# Antibody mutations against a Colletotrichum ChrR-like cupin

The target is a ChrR-like cupin domain-containing protein from Colletotrichum.

Target (residues unprefixed): MPLAPKVWIKLVKLSPETGSYTVIVRAEKGGVLPRHRHIESAEIYVIRGDGKHPQTGHFAQGDYVSERKGAVHDPLVFEDEVEMFMMSNGPSAFIDDEGRDLFLMDVPMLQHLADSTSEATCLCEDLNIS

Starting Fv (H: heavy, L: light, each numbered sequentially): VH: EVQLVESGGGLVQPGKSLKLSCEASGFLFSKFSMHWVRQAPGRGLESVAYIGIGGKEAKYADAVKGRFTVSRDNAKNLLFLQMNILKSEDTAMYYCARLFGAHHYWGQGTMVTVSS VL: DIQMTQSPSSLPASLGDRVTINCQASQDIDKELNWYQQKPGKAPKLLIYYADFLVDGVPSRFSGSGSGRDSSFTISSLESEDIGSYYCQQDKKLPATFGPGTKLEIK

Structure prediction before any mutation:
Amino acid sequence: MPLAPKVWIKLVKLSPETGSYTVIVRAEKGGVLPRHRHIESAEIYVIRGDGKHPQTGHFAQGDYVSERKGAVHDPLVFEDEVEMFMMSNGPSAFIDDEGRDLFLMDVPMLQHLADSTSEATCLCEDLNIS
Amino acid sequence: EVQLVESGGGLVQPGKSLKLSCEASGFLFSKFSMHWVRQAPGRGLESVAYIGIGGKEAKYADAVKGRFTVSRDNAKNLLFLQMNILKSEDTAMYYCARLFGAHHYWGQGTMVTVSS
Amino acid sequence: DIQMTQSPSSLPASLGDRVTINCQASQDIDKELNWYQQKPGKAPKLLIYYADFLVDGVPSRFSGSGSGRDSSFTISSLESEDIGSYYCQQDKKLPATFGPGTKLEIK
């Protein structure tokens, strides 16, 4: 599912009762993850690839990143293909430079995206077994 | 498919009011901020208003502050622009737009003409 | 609000020409700048995001560059389908302001 140009997400798990979710984020070369705020904490593991954030520096395969509640990230440009596992404890808000919202990524939004794709069988029920 | 359909344009006299509507479909409207953008005949694009996801925060171009009000009804997938104290320089095609995501989406526009 | 300017305002060109359009912001926008194409009677179409990345399906003859306050847009070899108006737009700070536009015409 496209999140931004050349940035896709794959649903791993949705928890409607808690508002948490788990996704795999995949970016191609030239992908840009827009500025966003983690409304709740998130845990991120770099499955493969590496990247460079202009403000926070280099990250690579095997790195583990724990994001505090309220953490804000400026846009991240992917100079190469990257794949990341992210477990989020709540919504992510995509924002402008002054924190004004542009888009809310939450369980209802992710469920809607899953229902709209040809891969509708990739649902929470199947993923709960793992 | 994402669709944005504007309505409510027309001919109106200076100093009068007009309310534009935009009906959204094909996406979860309540999860996206929305924009009004206008284009005077033969002129460039001009942002008019922004409204946040919950409908509580708005930003306006200086030329319309105090005269225009943007609002939304998330249950009905509707975006509105209330235009008061219209001036001849407000004559333009008014577009409803979603300017976030892998693609940006625009309506076909609704024409507002402010003339005596 | 961030003010955007463009030059030139009108650009007559011949098929096959290399054309360049410049855009300036009133303050630093890093690379948070987009380029739109608008054909007569149509809504704008996004061509370039984050200053220099092409939207999928956009021909490779289009390119963008720049950062900070100065950006440019280039068509390496003009084709007849490229006629229209071009706008830069910053999306670092709301409202997302547009440049005044450049009208690209066949000479």

Every structure here, and every gain, loss or neutral effect, is computed rather than measured.

## CDR-H3, CDR-H1 and nearby light-chain contacts

Mutant 1, H:F100Y/L:Y50L, is computed to be unfavorable relative to the start. In CDR-H3, H:Phe100 sits against a hydrophobic cluster formed by the target's Pro34, Phe94, Leu102 and Phe103; tyrosine keeps all but Pro34. In CDR-L2, L:Tyr50 covers Val32, Pro75 and Val77, whereas leucine meets only Pro5. Hydrogen bonds to Asp97 and Asp101 also disappear elsewhere. Either mutation could be responsible.

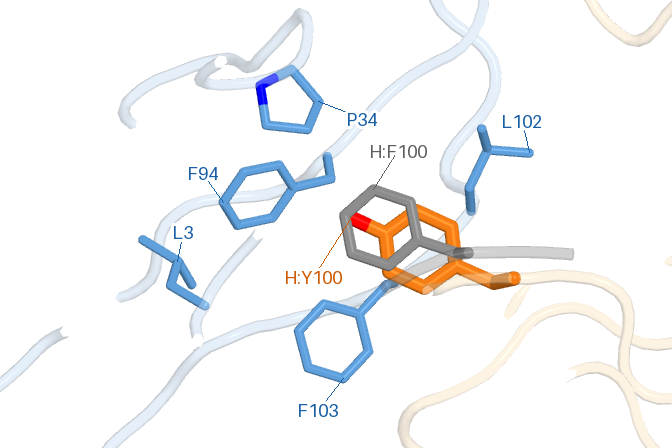
H:F100Y near Pro34, Phe94, Leu102 and Phe103, with the old side chain gray, the new one orange and target residues blue. Dashes in these pictures mark polar contacts in a single prediction; the text follows the consensus of the predictions, so the two can differ.

With mutant 2, H:F100R, the modelled interface deteriorates sharply. Arginine cannot be placed reliably, so its contacts are unknown, but a charged group is probably a poor substitute for a ring among these nonpolar side chains.

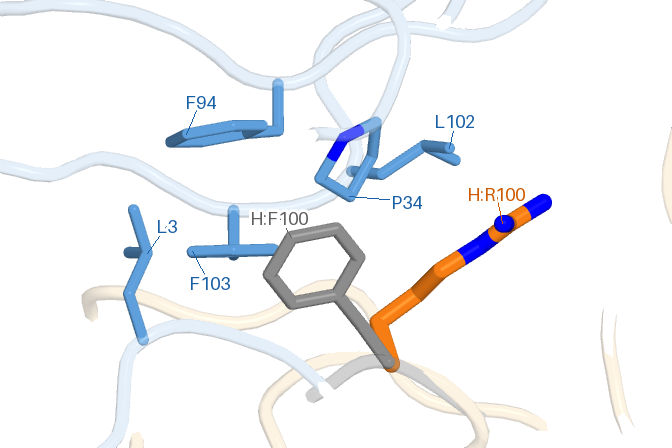
H:F100R beside the target's Pro34, Phe94, Leu102 and Phe103.

Mutant 3 makes H:K31R, and the modelled interface improves, giving a new running best. This CDR-H1 lysine already touches Leu104 and Met109, forms a salt bridge with Asp106 and shares a backbone hydrogen bond with Leu104. Arginine preserves all of that and also reaches Phe103. Its longer side chain and flat guanidinium plausibly add packing without sacrificing the charge pair.

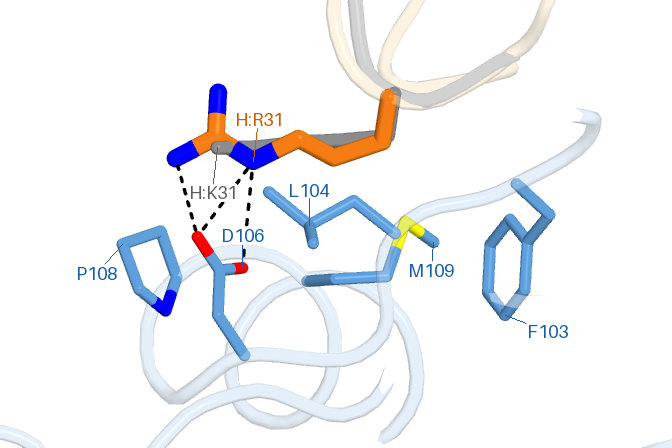
H:K31R with the target's Phe103, Leu104, Asp106 and Met109.

Mutant 4, H:F100M, is computed to be strongly unfavorable. Methionine retains Leu102 and Phe103 but misses Pro34 and Phe94, and H:Arg31 loses Phe103. Hydrophobicity alone seems insufficient, as the flexible chain covers less of the cluster than the ring does.

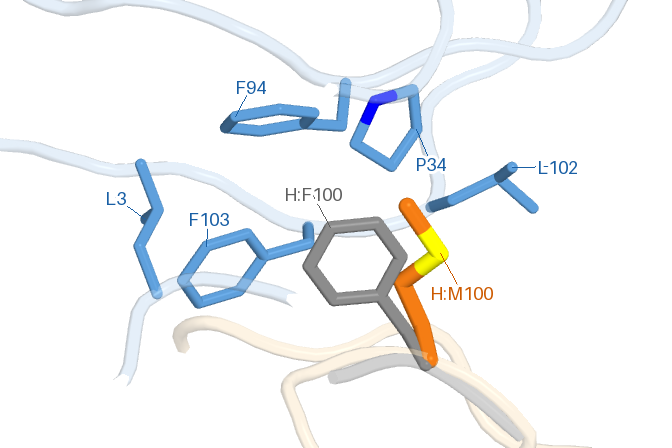
H:F100M among the target's Pro34, Phe94, Leu102 and Phe103.

In mutant 5, H:F32W/L:E32D, the modelled interface deteriorates. H:Phe32 in CDR-H1 contacts both Phe103 and Met109, while the bulkier tryptophan keeps only Phe103. In CDR-L1, aspartate preserves the salt bridge from L:Glu32 to Arg35 but gives up Pro75. L:Lys92 gains a salt bridge with Asp97, yet also approaches the like-charged Arg35. Thinner packing at either mutated site may explain the loss.

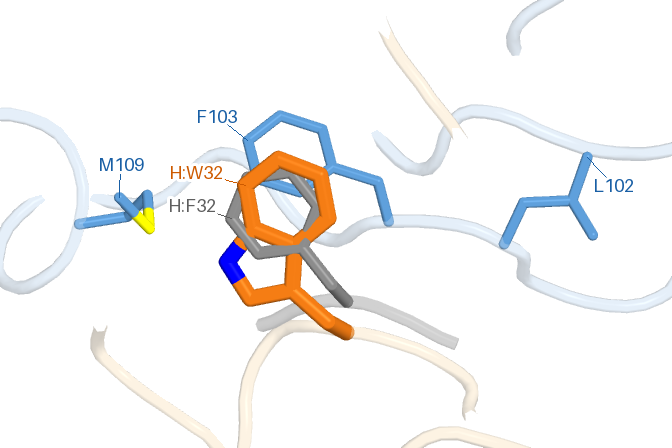
H:F32W next to the target's Leu102, Phe103 and Met109.

## The hydrophobic cluster and its flanks

Mutant 6 combines H:Y50L/L:Y49R, and the modelled interface deteriorates greatly. H:Tyr50 in CDR-H2 lies against Arg100 and hydrogen-bonds to the Asp101 backbone; leucine only grazes Arg100. The framework residue L:Tyr49 contacts Pro5 and Val32 and hydrogen-bonds to the Gly30 backbone; arginine merely brushes Asn128 and Ser130. The antibody shifts on the target, and H:Phe100 loses Pro34. Each tyrosine supplies both packing and a polar anchor, though their contributions cannot be separated here.

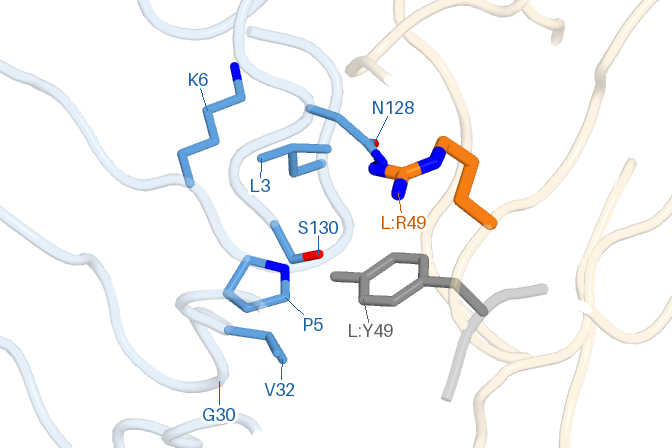
L:Y49R with the target's Pro5, Gly30, Val32, Asn128 and Ser130.

H:F100L, mutant 7, is computed to be highly unfavorable. Of the phenylalanine's four partners, leucine keeps only Phe103, while H:Arg31 loses Phe103 and L:Glu32 loses Pro75. A short, branched side chain apparently cannot span the cluster.

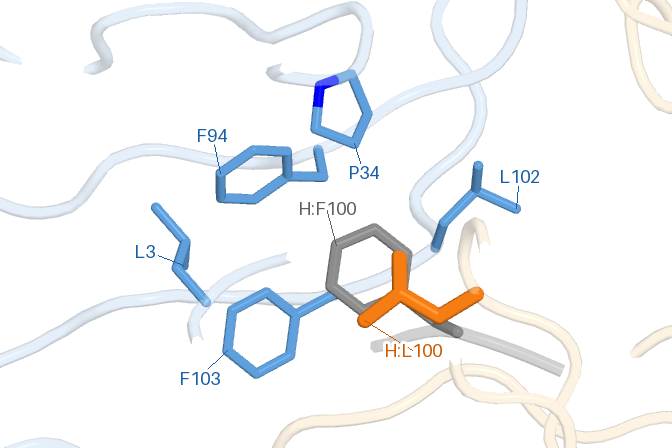
H:F100L facing the target's Pro34, Phe94, Leu102 and Phe103.

For mutant 8, H:L28F/L:E32P, the modelled interface deteriorates severely. In CDR-H1, phenylalanine adds Pro108 to the contacts H:Leu28 makes with Met109 and His112. L:Pro32, however, has no lasting partner, forfeiting both the Arg35 salt bridge and Pro75. Nearby, L:Tyr50 loses Pro75, and L:Leu94 loses Leu102 and its hydrogen bond to Asp96. The contacts cast suspicion on the proline, but neither mutation is tested alone.

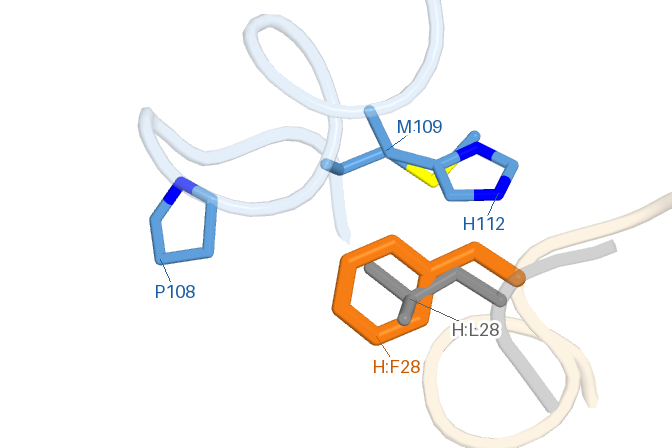
H:L28F alongside the target's Pro108, Met109 and His112.

## The acidic stretch from Asp96 to Asp101

Mutant 9, H:I53Y/L:K93R, is computed to be favorable, and both mutations join H:K31R in the running best. H:Ile53 in CDR-H2 touches Asp101 and Leu104; tyrosine extends along all four residues from Asp101 to Leu104 and hydrogen-bonds to Asp101. A ring with a hydroxyl seems suited to this partly polar surface. In CDR-L3, L:Lys93 pairs only with Glu98, whereas arginine forms salt bridges with both Asp97 and Glu98. H:Ser33 and H:Glu57 also gain hydrogen bonds to the Asp101 backbone, although H:Glu57 now lies near that residue's negative charge.

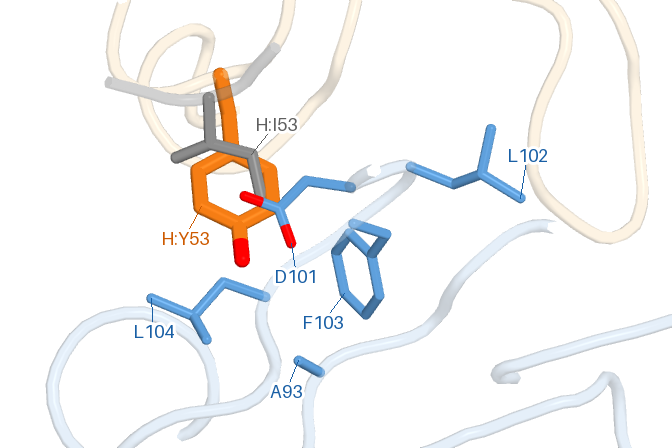
H:I53Y along the target's Asp101, Leu102, Phe103 and Leu104.

Mutant 10, L:R93S, leaves the modelled interface essentially unchanged, and the running best keeps arginine. Serine replaces both salt bridges and their packing with a hydrogen bond to Asp97. The charge pairs may therefore be worth little, perhaps because water competes for them. This suggests that H:Tyr53 matters more in mutant 9, without establishing it.

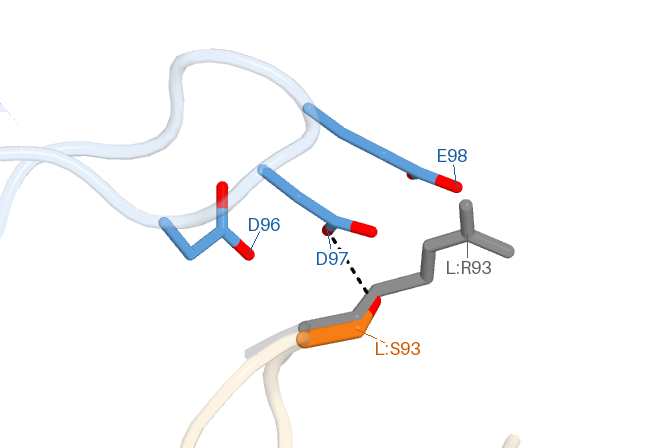
L:R93S near the target's Asp96, Asp97 and Glu98.

## CDR-L1 and the two CDR3 loops

Mutant 11, L:E32Y/L:K92R, is computed to be strongly unfavorable. Tyrosine removes the salt bridge between L:Glu32 and Arg35 and scarcely reaches Pro75. In CDR-L3, L:Lys92 rests against Asp97 and shares a backbone hydrogen bond with it; arginine trades these for a salt bridge. Farther away, H:Phe100 loses Pro34 and H:Arg31 loses Phe103, so the disturbance appears to cross the interface.

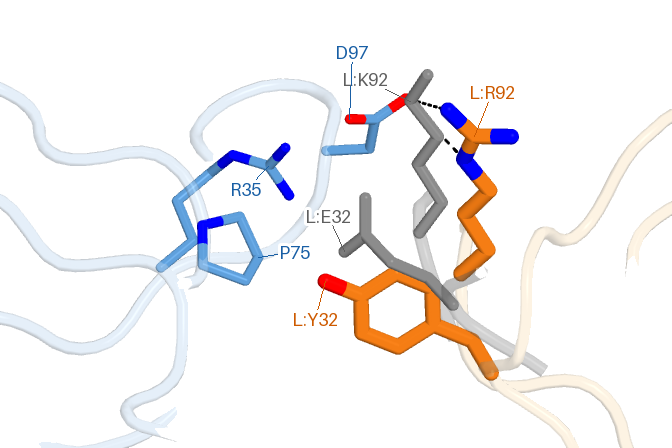
L:E32Y/L:K92R with the target's Arg35, Pro75 and Asp97.

Mutant 12 repeats H:F100M on the current running best, and the modelled interface deteriorates. Methionine now reaches Phe94 as well as Leu102 and Phe103, which may explain why the penalty is smaller than in mutant 4. It still misses Pro34, and H:Arg31 again loses Phe103.

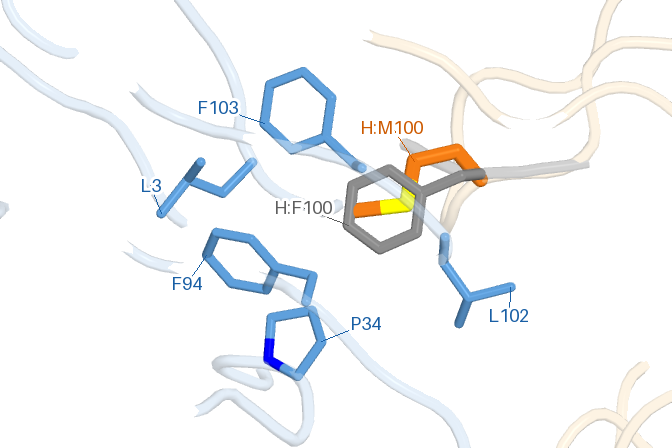
H:F100M shown with the target's Pro34, Phe94, Leu102 and Phe103.

L:K92R alone, mutant 13, is computed to be roughly neutral and is not carried forward. Arginine keeps the lysine's packing and backbone hydrogen bond with Asp97 and adds a salt bridge, possibly offset by repulsion from Arg35. The large loss in mutant 11 therefore probably comes from L:E32Y, by itself or through the combination.

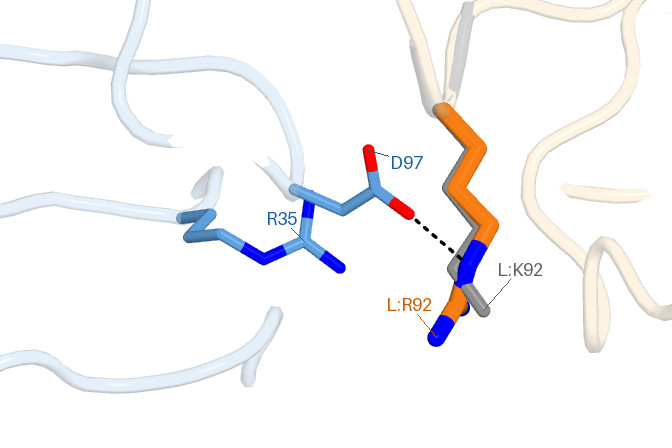
L:K92R beside the target's Arg35 and Asp97.

With mutant 14, H:Y105R/L:L94F, the modelled interface deteriorates. L:Leu94 in CDR-L3 fits against Asp96, Arg100 and Leu102; phenylalanine loses Arg100 but retains the backbone hydrogen bond to Asp96. H:Ser33 and H:Glu57 lose hydrogen bonds to the target backbone, perhaps because the larger ring displaces this segment. In CDR-H3, neither H:Tyr105 nor its replacement contacts the target consistently, so contacts cannot explain any effect there.

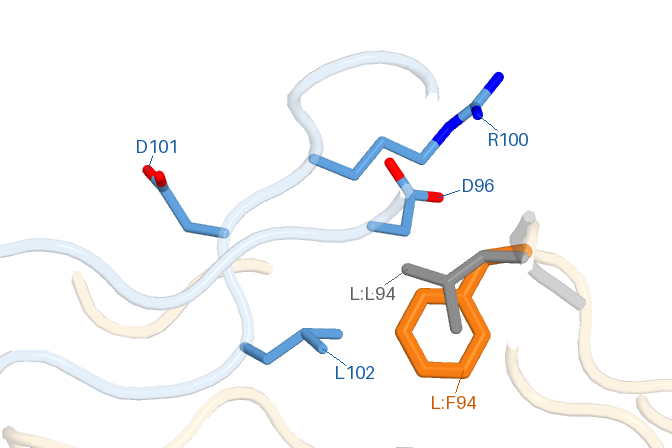
L:L94F with the target's Asp96, Arg100, Asp101 and Leu102.

## The whole interface

The overall best is mutant 9, carrying H:K31R/H:I53Y/L:K93R. Its modelled interface improves greatly on the start and is predicted with confidence.

Final Fv: VH: EVQLVESGGGLVQPGKSLKLSCEASGFLFSRFSMHWVRQAPGRGLESVAYIGYGGKEAKYADAVKGRFTVSRDNAKNLLFLQMNILKSEDTAMYYCARLFGAHHYWGQGTMVTVSS VL: DIQMTQSPSSLPASLGDRVTINCQASQDIDKELNWYQQKPGKAPKLLIYYADFLVDGVPSRFSGSGSGRDSSFTISSLESEDIGSYYCQQDKRLPATFGPGTKLEIK

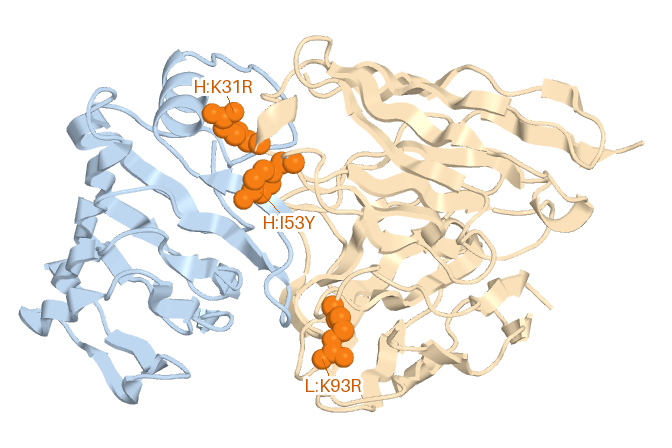
The final complex, with the target pale blue, the binder pale orange and the side chains of H:K31R/H:I53Y/L:K93R as orange spheres.

The predictions favor a binder that covers the hydrophobic cluster and follows the target from Asp101 to Asp106. Phenylalanine at H:100 is the clearest preference, since arginine, methionine and leucine are each unfavorable alone. Around it, they favor arginine at H:31 to pair with Asp106 while reaching Phe103, and probably tyrosine at H:53 for combined packing and hydrogen bonding.

Paired mutations support, less directly, keeping L:Glu32 opposite Arg35, the rings of H:Phe32, H:Tyr50, L:Tyr49 and L:Tyr50, and the compact L:Leu94. There is more latitude at L:92, which accepts lysine or arginine, and at L:93, which accepts arginine or serine. The predictions argue against shrinking or charging H:Phe100, leaving Arg35 without an acidic partner, or counting on extra salt bridges to Asp97 and Glu98 for a gain.